# Tuning a nanobody against a RelE/ParE family toxin

Our target is a type II toxin-antitoxin system toxin of the RelE/ParE family, from a Deltaproteobacteria bacterium.

Target sequence: MRRYVLGPHFVRDFRALEALMSPADMETFDALLAAIVRDPESPQRVPSFYDPIRPSWLRRADPFLVHYAFNAERDEVAFLNLFRRR

Starting nanobody: QVKLEESGGGLVQAGGSLRLSCAASGRTYTLDASGWFRQTPGKERELVAAIKGVRGTTHYADSVKGRFTISRDNAKSTVYLQMNSLKPEDTAVYYCAAGEDGGSYDYWGPGTQVTVSS

The two are predicted to dock like this:
């Protein structure tokens, strides 16, 4: 698996949402994380304009939205935030 | 396209410890599941321990729970099996395995012998 780090805000976000996740939600979430690590430059990613200097990306698998960065030189994914719609 | 190579096997006395390593090379970024299997002559391979996904969810055979620990270092493309409190029943060839989506294990190492003497 590609090198990755789980950022402190991402871990906090997951802990806050974990108790509300069904087994199906957890399966969707795990598949989304795996998809990001497997293909961090997927055309399904959308730019996040949160930091104009450091590019970051969003990927969605409803109800989840994952915010991440990818360092192509180091081939490393950094997971930054996790959101749940609705 | 992916090669797996085990190391760290050998002879150890009952109650002892060994740490197995599995180094992966090639297109390792496509892998999201890793595991250790073992086999004795005349029996089918059995899953010993697995680690899956970004969260690193682990699973263990009942016969090794509390004694064996699977871990990984994605920076080194390496998976480990720490084996403590070894028993003669743990004697087997240990295989590293890895796979892509869906948890199938498409890649296998050649195996390493672990022998636990009484």
């Amino acid at each position: 698996m590609r090198r990755y780090v789980l950022g402190p805000h991402f871990v906090r976000d997951f802990r806050a949402l974990e108790a509300l996740m069904s087994p199906a939600d957890m399966e969707t979430f795990d598949a989304l994380l795996a998809a990001i690590v497997r293909d961090p430059e997927s055309p399904q990613r959308v730019p996040s304009f949160y930091d104009p200097i450091r590019p970051s990306w969003l990927r969605r698998a409803d109800p989840f939205l994952v915010h991440y960065a990818f360092n192509a030189e180091r081939d490393e994914v950094a997971f930054l935030n996790l959101f749940r719609r609705r | 396209q992916v090669k797996l190579e085990e190391s760290g096997g050998g002879l150890v006395q009952a109650g002892g410890s060994l740490r197995l390593s599995c180094a992966a090379s090639g297109r390792t970024y496509t892998l999201d599941a890793s595991g250790w299997f073992r086999q004795t002559p005349g029996k089918e391979r059995e899953l010993v321990a697995a680690i899956k996904g970004v969260r690193g969810t682990t699973h263990y055979a009942d016969s090794v729970k509390g004694r064996f620990t699977i871990s990984r270092d994605n920076a080194k493309s390496t998976v480990y099996l720490q084996m403590n409190s070894l028993k003669p029943e743990d004697t087997a060839v240990y295989y590293c395995a890895a796979g892509e989506d869906g948890g199938s294990y498409d890649y296998w190492g050649p195996g390493t012998q672990v022998t636990v003497s009484s």

The site combines the target's N-terminal M1, R2 and R3, strand residues Y4, L6 and F79, and helical residues including F14, M26, F29, D30, L33, A34, V37 and R38. Numbering is sequential along each chain, without an antibody scheme.

Nothing you will see is measured: every structure and outcome is a prediction. All changes are in the binder, and each mutant is made from the running best and compared with it.

## L31I and D32N

We begin in CDR1. L31 makes a backbone hydrogen bond with target M1, while D32 grazes target M1 and A34. Per the run, the pair appears to boost predicted binding, so we keep both. I31 and N32 make the same contacts as before, leaving the gain unexplained.

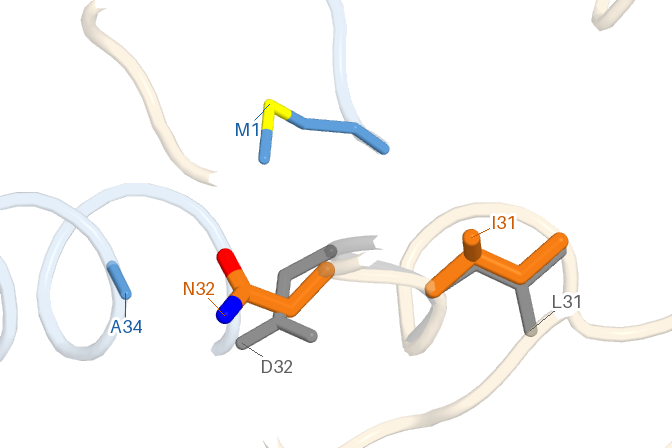
L31I and D32N near target M1 and A34, with old side chains gray, new ones orange and target residues blue. Throughout, dashed lines are the polar contacts of just the one model drawn; some don't hold up in repeat predictions, and the text doesn't count them.

## A33L and G103K

Consider A33L in CDR1 and G103K in CDR3, where neither old residue steadily touches the target. Predicted affinity is raised, and both carry forward. Binder L33 still makes no steady contact, while K103 brushes target E27. Opposite charges may help, though leucine could also be supporting the nanobody's fold.

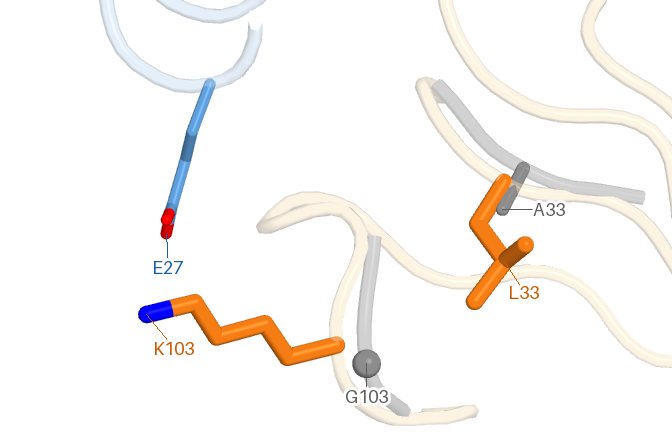
G103K and A33L, with target E27.

## G53K and R55P

In CDR2, G53 grazes target M1, while R55 lies against target F14 and M26 and forms a salt bridge with D30. As far as predicted binding goes, the pair is severely detrimental. No reliable pose emerges. Proline cannot make that salt bridge, and either change could distort the loop.

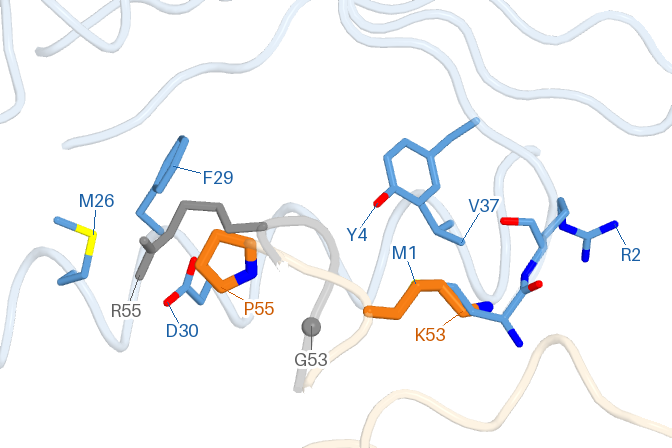
G53K and R55P overlaid on the earlier pose, with target residues including M1, M26 and D30.

## Y29R and G53V

Y29, in CDR1, rests against target R2, and G53 skims M1. These changes appear to compromise predicted binding badly, leaving no dependable pose. Arginine may be repelled by R2, and valine may be too bulky to replace glycine.

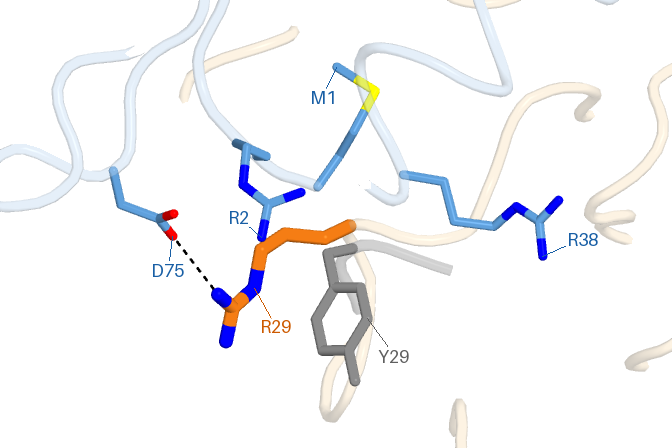
Y29R, with target M1, R2, R38 and D75.

## Y29F and G53F

Consider phenylalanine at both positions, beside target R2 and M1 respectively. Predicted affinity is sharply lowered, and the binder cannot be confidently placed. Y29F removes only a hydroxyl, so the ring added at 53 is the likelier suspect.

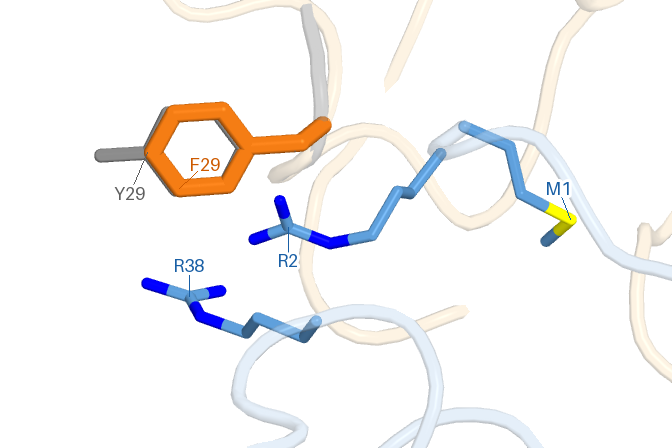
Y29F overlaid on the earlier pose, with target M1, R2 and R38.

## G53A and R55K

G53 sits at the edge of target M1, and R55 reaches F14, M26 and D30. For predicted binding, the pair is highly detrimental, with no trustworthy pose. Both changes look mild, but glycine allows backbone angles that alanine disfavors, and lysine lacks arginine's flat, multiply hydrogen-bonding tip.

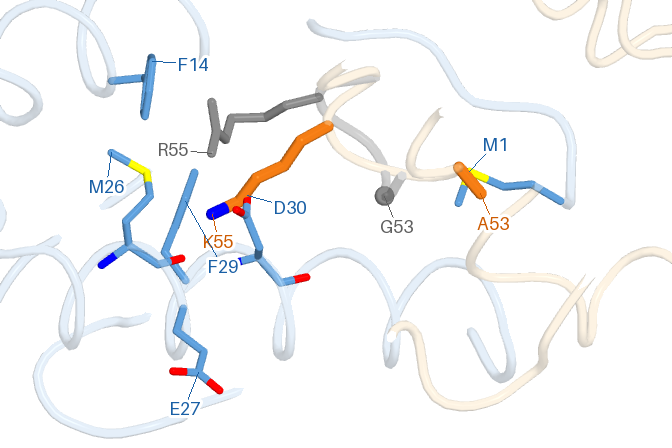
G53A and R55K overlaid on the earlier pose, with target residues including M1, F14, M26 and D30.

## T28V and G53E

T28, in CDR1, bonds backbone to backbone with target M1, which G53 lightly touches. The pair appears to weaken predicted binding greatly, and the pose becomes uncertain. Valine could in principle keep a backbone bond, so suspicion again falls on 53.

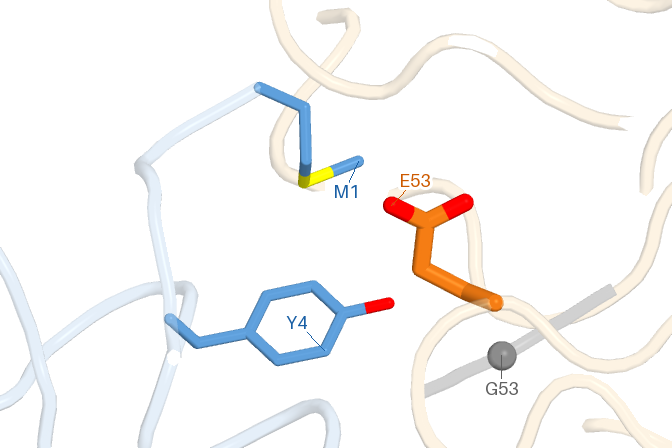
G53E, with target M1 and Y4.

## Y29K and N32L

Consider this CDR1 pair, where Y29 leans on target R2 and N32 grazes M1 and A34. Predicted affinity is lowered. L32 now packs against A34, but K29 only skims M1 and R2. Binder T28 loses its bond to M1, and binder E100 its salt bridge with target R38. The new packing seems too little compensation.

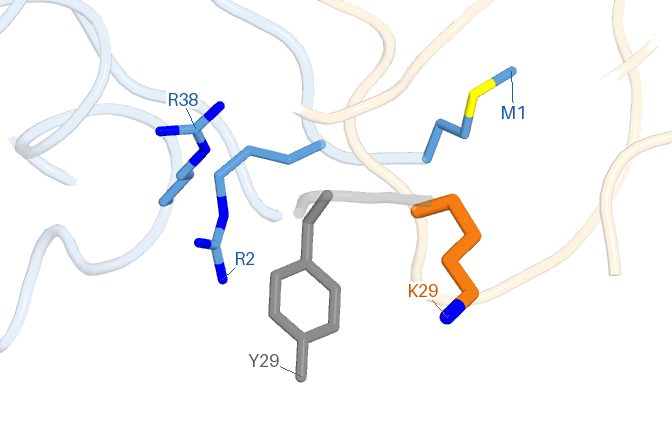
Y29K, with target M1, R2 and R38.

## Y29S and K103G

Y29 contacts target R2, and K103 brushes target E27. As far as predicted binding goes, shrinking both is detrimental. S29 still meets R2, but G103 has no steady contact. Binder D101 gains a salt bridge with target R38, while binder T30 stops packing there. Losing the ring or the lysine may outweigh the new bridge.

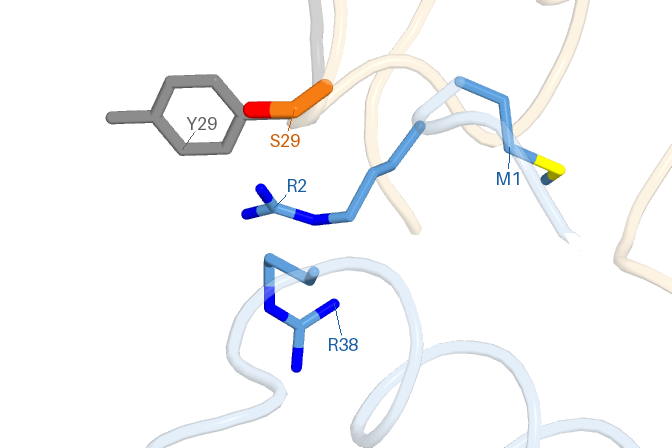
Y29S, with target M1, R2 and R38.

## D101G and G102S

Neither CDR3 residue has a steady target contact in the running best. Per the run, the pair appears to boost predicted binding, and we keep both. The new residues also stay off the target, but the binder's framework R72 now packs against target M1. The effect may be indirect, through loop shape or charge.

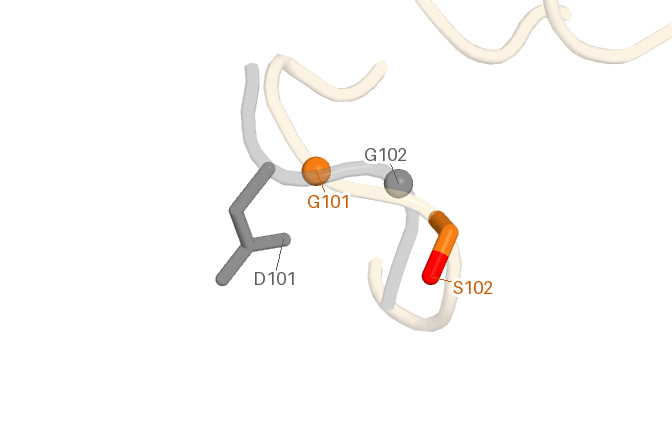
D101G and G102S, with no target residue close enough to draw.

## G53N and R55E

Consider this CDR2 pair. G53 now grazes target M1 and Y4, while R55 lies against target F14, M26 and F29 and pairs with D30. Predicted affinity falls steeply, with no credible pose. Glutamate would bring a negative charge to D30, and the glycine is gone too.

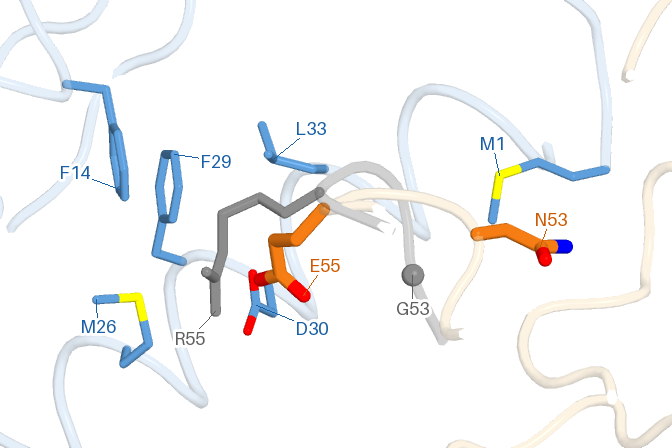
G53N and R55E overlaid on the earlier pose, with target residues including M1, F14, M26, F29 and D30.

## Y29S and N32D

Y29 rests on target R2, and N32 lightly touches M1 and A34. For predicted binding, these changes are strongly detrimental. S29 merely skims M1 and R2. D32 forms a salt bridge with target R38, but binder E100 loses its own. We seem to have traded one bridge for another while giving up the tyrosine's packing.

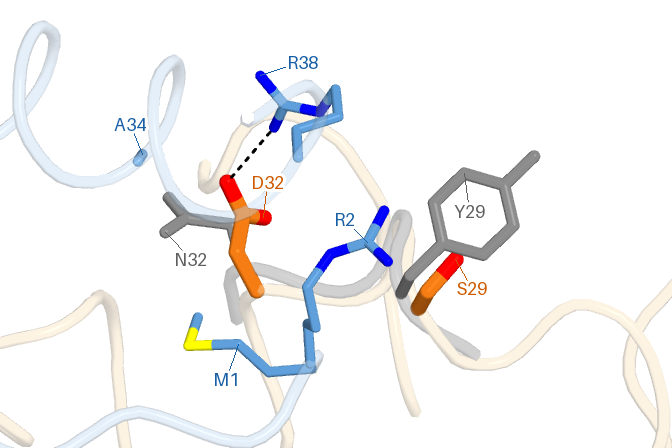
Y29S and N32D, with target M1, R2, A34 and R38.

## L33S and V54I

Binder L33 has no steady target contact. V54, in CDR2, nestles among target Y4, L33, V37 and F79, with a backbone hydrogen bond to Y4. The pair appears to compromise predicted binding severely. I54 keeps those contacts and adds target M1 and A34, yet binder T30 and A75 lose their packing on target R38 and R3. Isoleucine may nudge the binder out of place, or S33, still off the target, may loosen the fold.

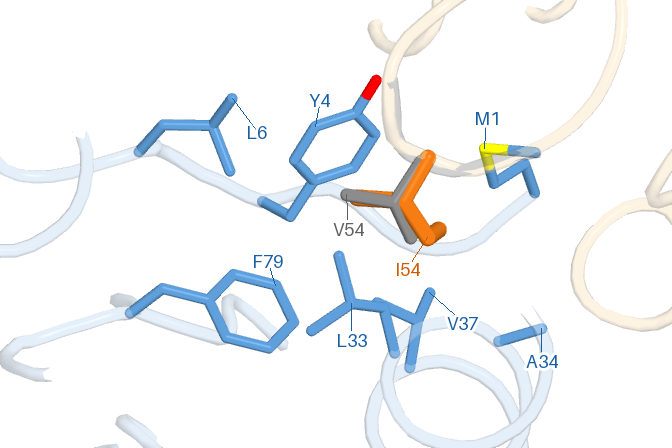
V54I, with target residues including Y4, L33, V37 and F79.

## Y29D and G53S

Consider replacing Y29, against target R2, and G53, beside M1 and Y4. Predicted affinity is greatly lowered, and no convincing pose is found. Aspartate might complement R2, but any benefit seems overwhelmed by losing the ring, the glycine or both.

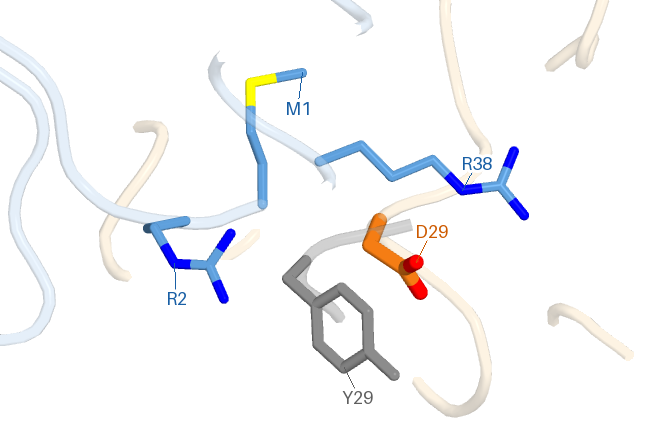
Y29D, with target M1, R2 and R38.

## T30I and V54S

T30, in CDR1, packs against target R38, and V54 fills the hydrophobic patch around Y4. As far as predicted binding goes, the pair is very detrimental, leaving the pose unresolved. Small, polar serine probably suits that patch poorly, though I30 may share the blame.

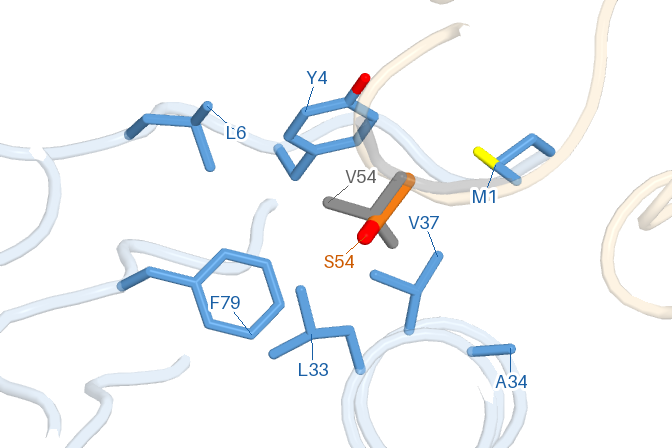
V54S overlaid on the earlier pose, with target residues including Y4, L33, V37 and F79.

## I31E and R55K

I31 now only grazes target M1, while R55 spans target F14, M26, F29 and D30. These changes appear to weaken predicted binding drastically, with no reliable placement. Lysine may not reproduce arginine's fit, and a charge at 31 could unsettle CDR1.

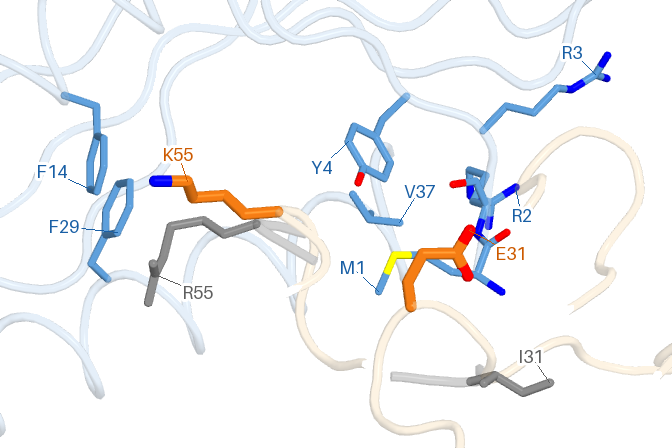
I31E and R55K overlaid on the earlier pose, with target residues including M1, F14 and F29.

## Y29F and R55K

Consider two conservative changes, at the tyrosine against target R2 and the arginine paired with target D30. Predicted affinity drops sharply, and the pose is again uncertain. G53 is intact, so keeping the ring and the charge seems insufficient: the hydroxyl, arginine's tip or both may matter.

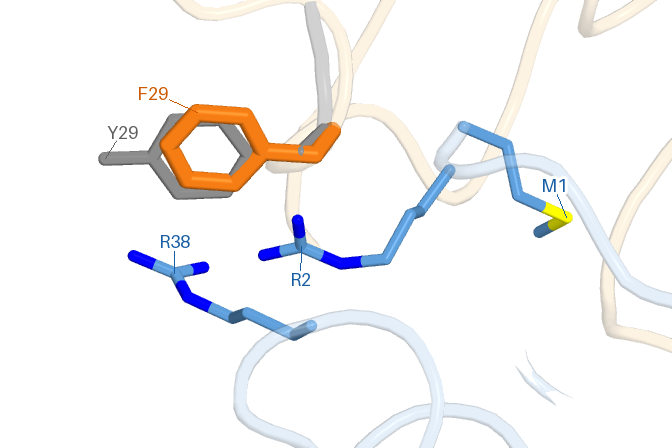
Y29F overlaid on the earlier pose, with target M1, R2 and R38.

## Y29R and G53L

Y29 lies on target R2, and G53 skirts M1 and Y4. For predicted binding, this pair is severely detrimental, giving no dependable pose. Charge repulsion at 29 and crowding at 53 are both plausible.

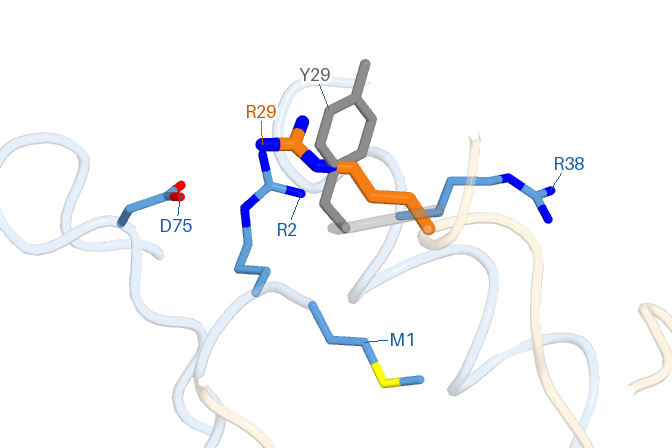
Y29R, with target M1, R2, R38 and D75.

## I31V and G53R

Both old residues graze target M1, and G53 also brushes Y4. The pair appears to compromise predicted binding heavily, and the binder cannot be placed with confidence. Valine is a small trim, so the long arginine beside the target's positively charged N-terminus is the likelier cause.

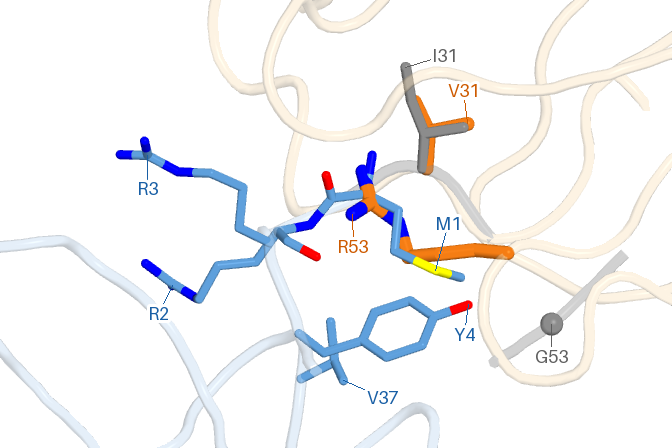
I31V and G53R overlaid on the earlier pose, with target M1, R2, R3, Y4 and V37.

## What this target wants from a binder

The overall best carries L31I, D32N, A33L, D101G, G102S and G103K. It is predicted to bind far better than the start, with moderate confidence in the modelled interface.

Final sequence: QVKLEESGGGLVQAGGSLRLSCAASGRTYTINLSGWFRQTPGKERELVAAIKGVRGTTHYADSVKGRFTISRDNAKSTVYLQMNSLKPEDTAVYYCAAGEGSKSYDYWGPGTQVTVSS

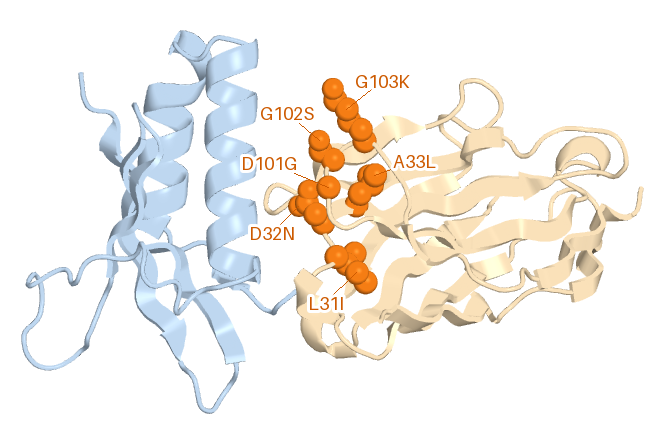
The final complex, with the target pale blue, the binder pale orange and changed side chains as orange spheres.

Changes always come in pairs here, so our lessons about single positions are inferences. In CDR2, the predictions favor glycine at 53, a compact valine at 54 for the hydrophobic patch around target Y4, and arginine at 55 to lie against target F14, M26 and F29 while pairing with D30.

In CDR1, they favor tyrosine at 29 against target R2, the backbone bond from T28 to target M1, and T30 against target R38. The binder's E100 supplies the negative charge for R38, although its R27 puts a like charge nearby. Framework R72, N74 and A75 hold the target's N-terminal stretch.

The predicted gains come from the margins, at binder positions 31 to 33 and 101 to 103, though not every change there helps. The predictions argue against any side chain at 53, against even conservative swaps at 29, 54 and 55, and against gaining a new contact at the expense of established ones.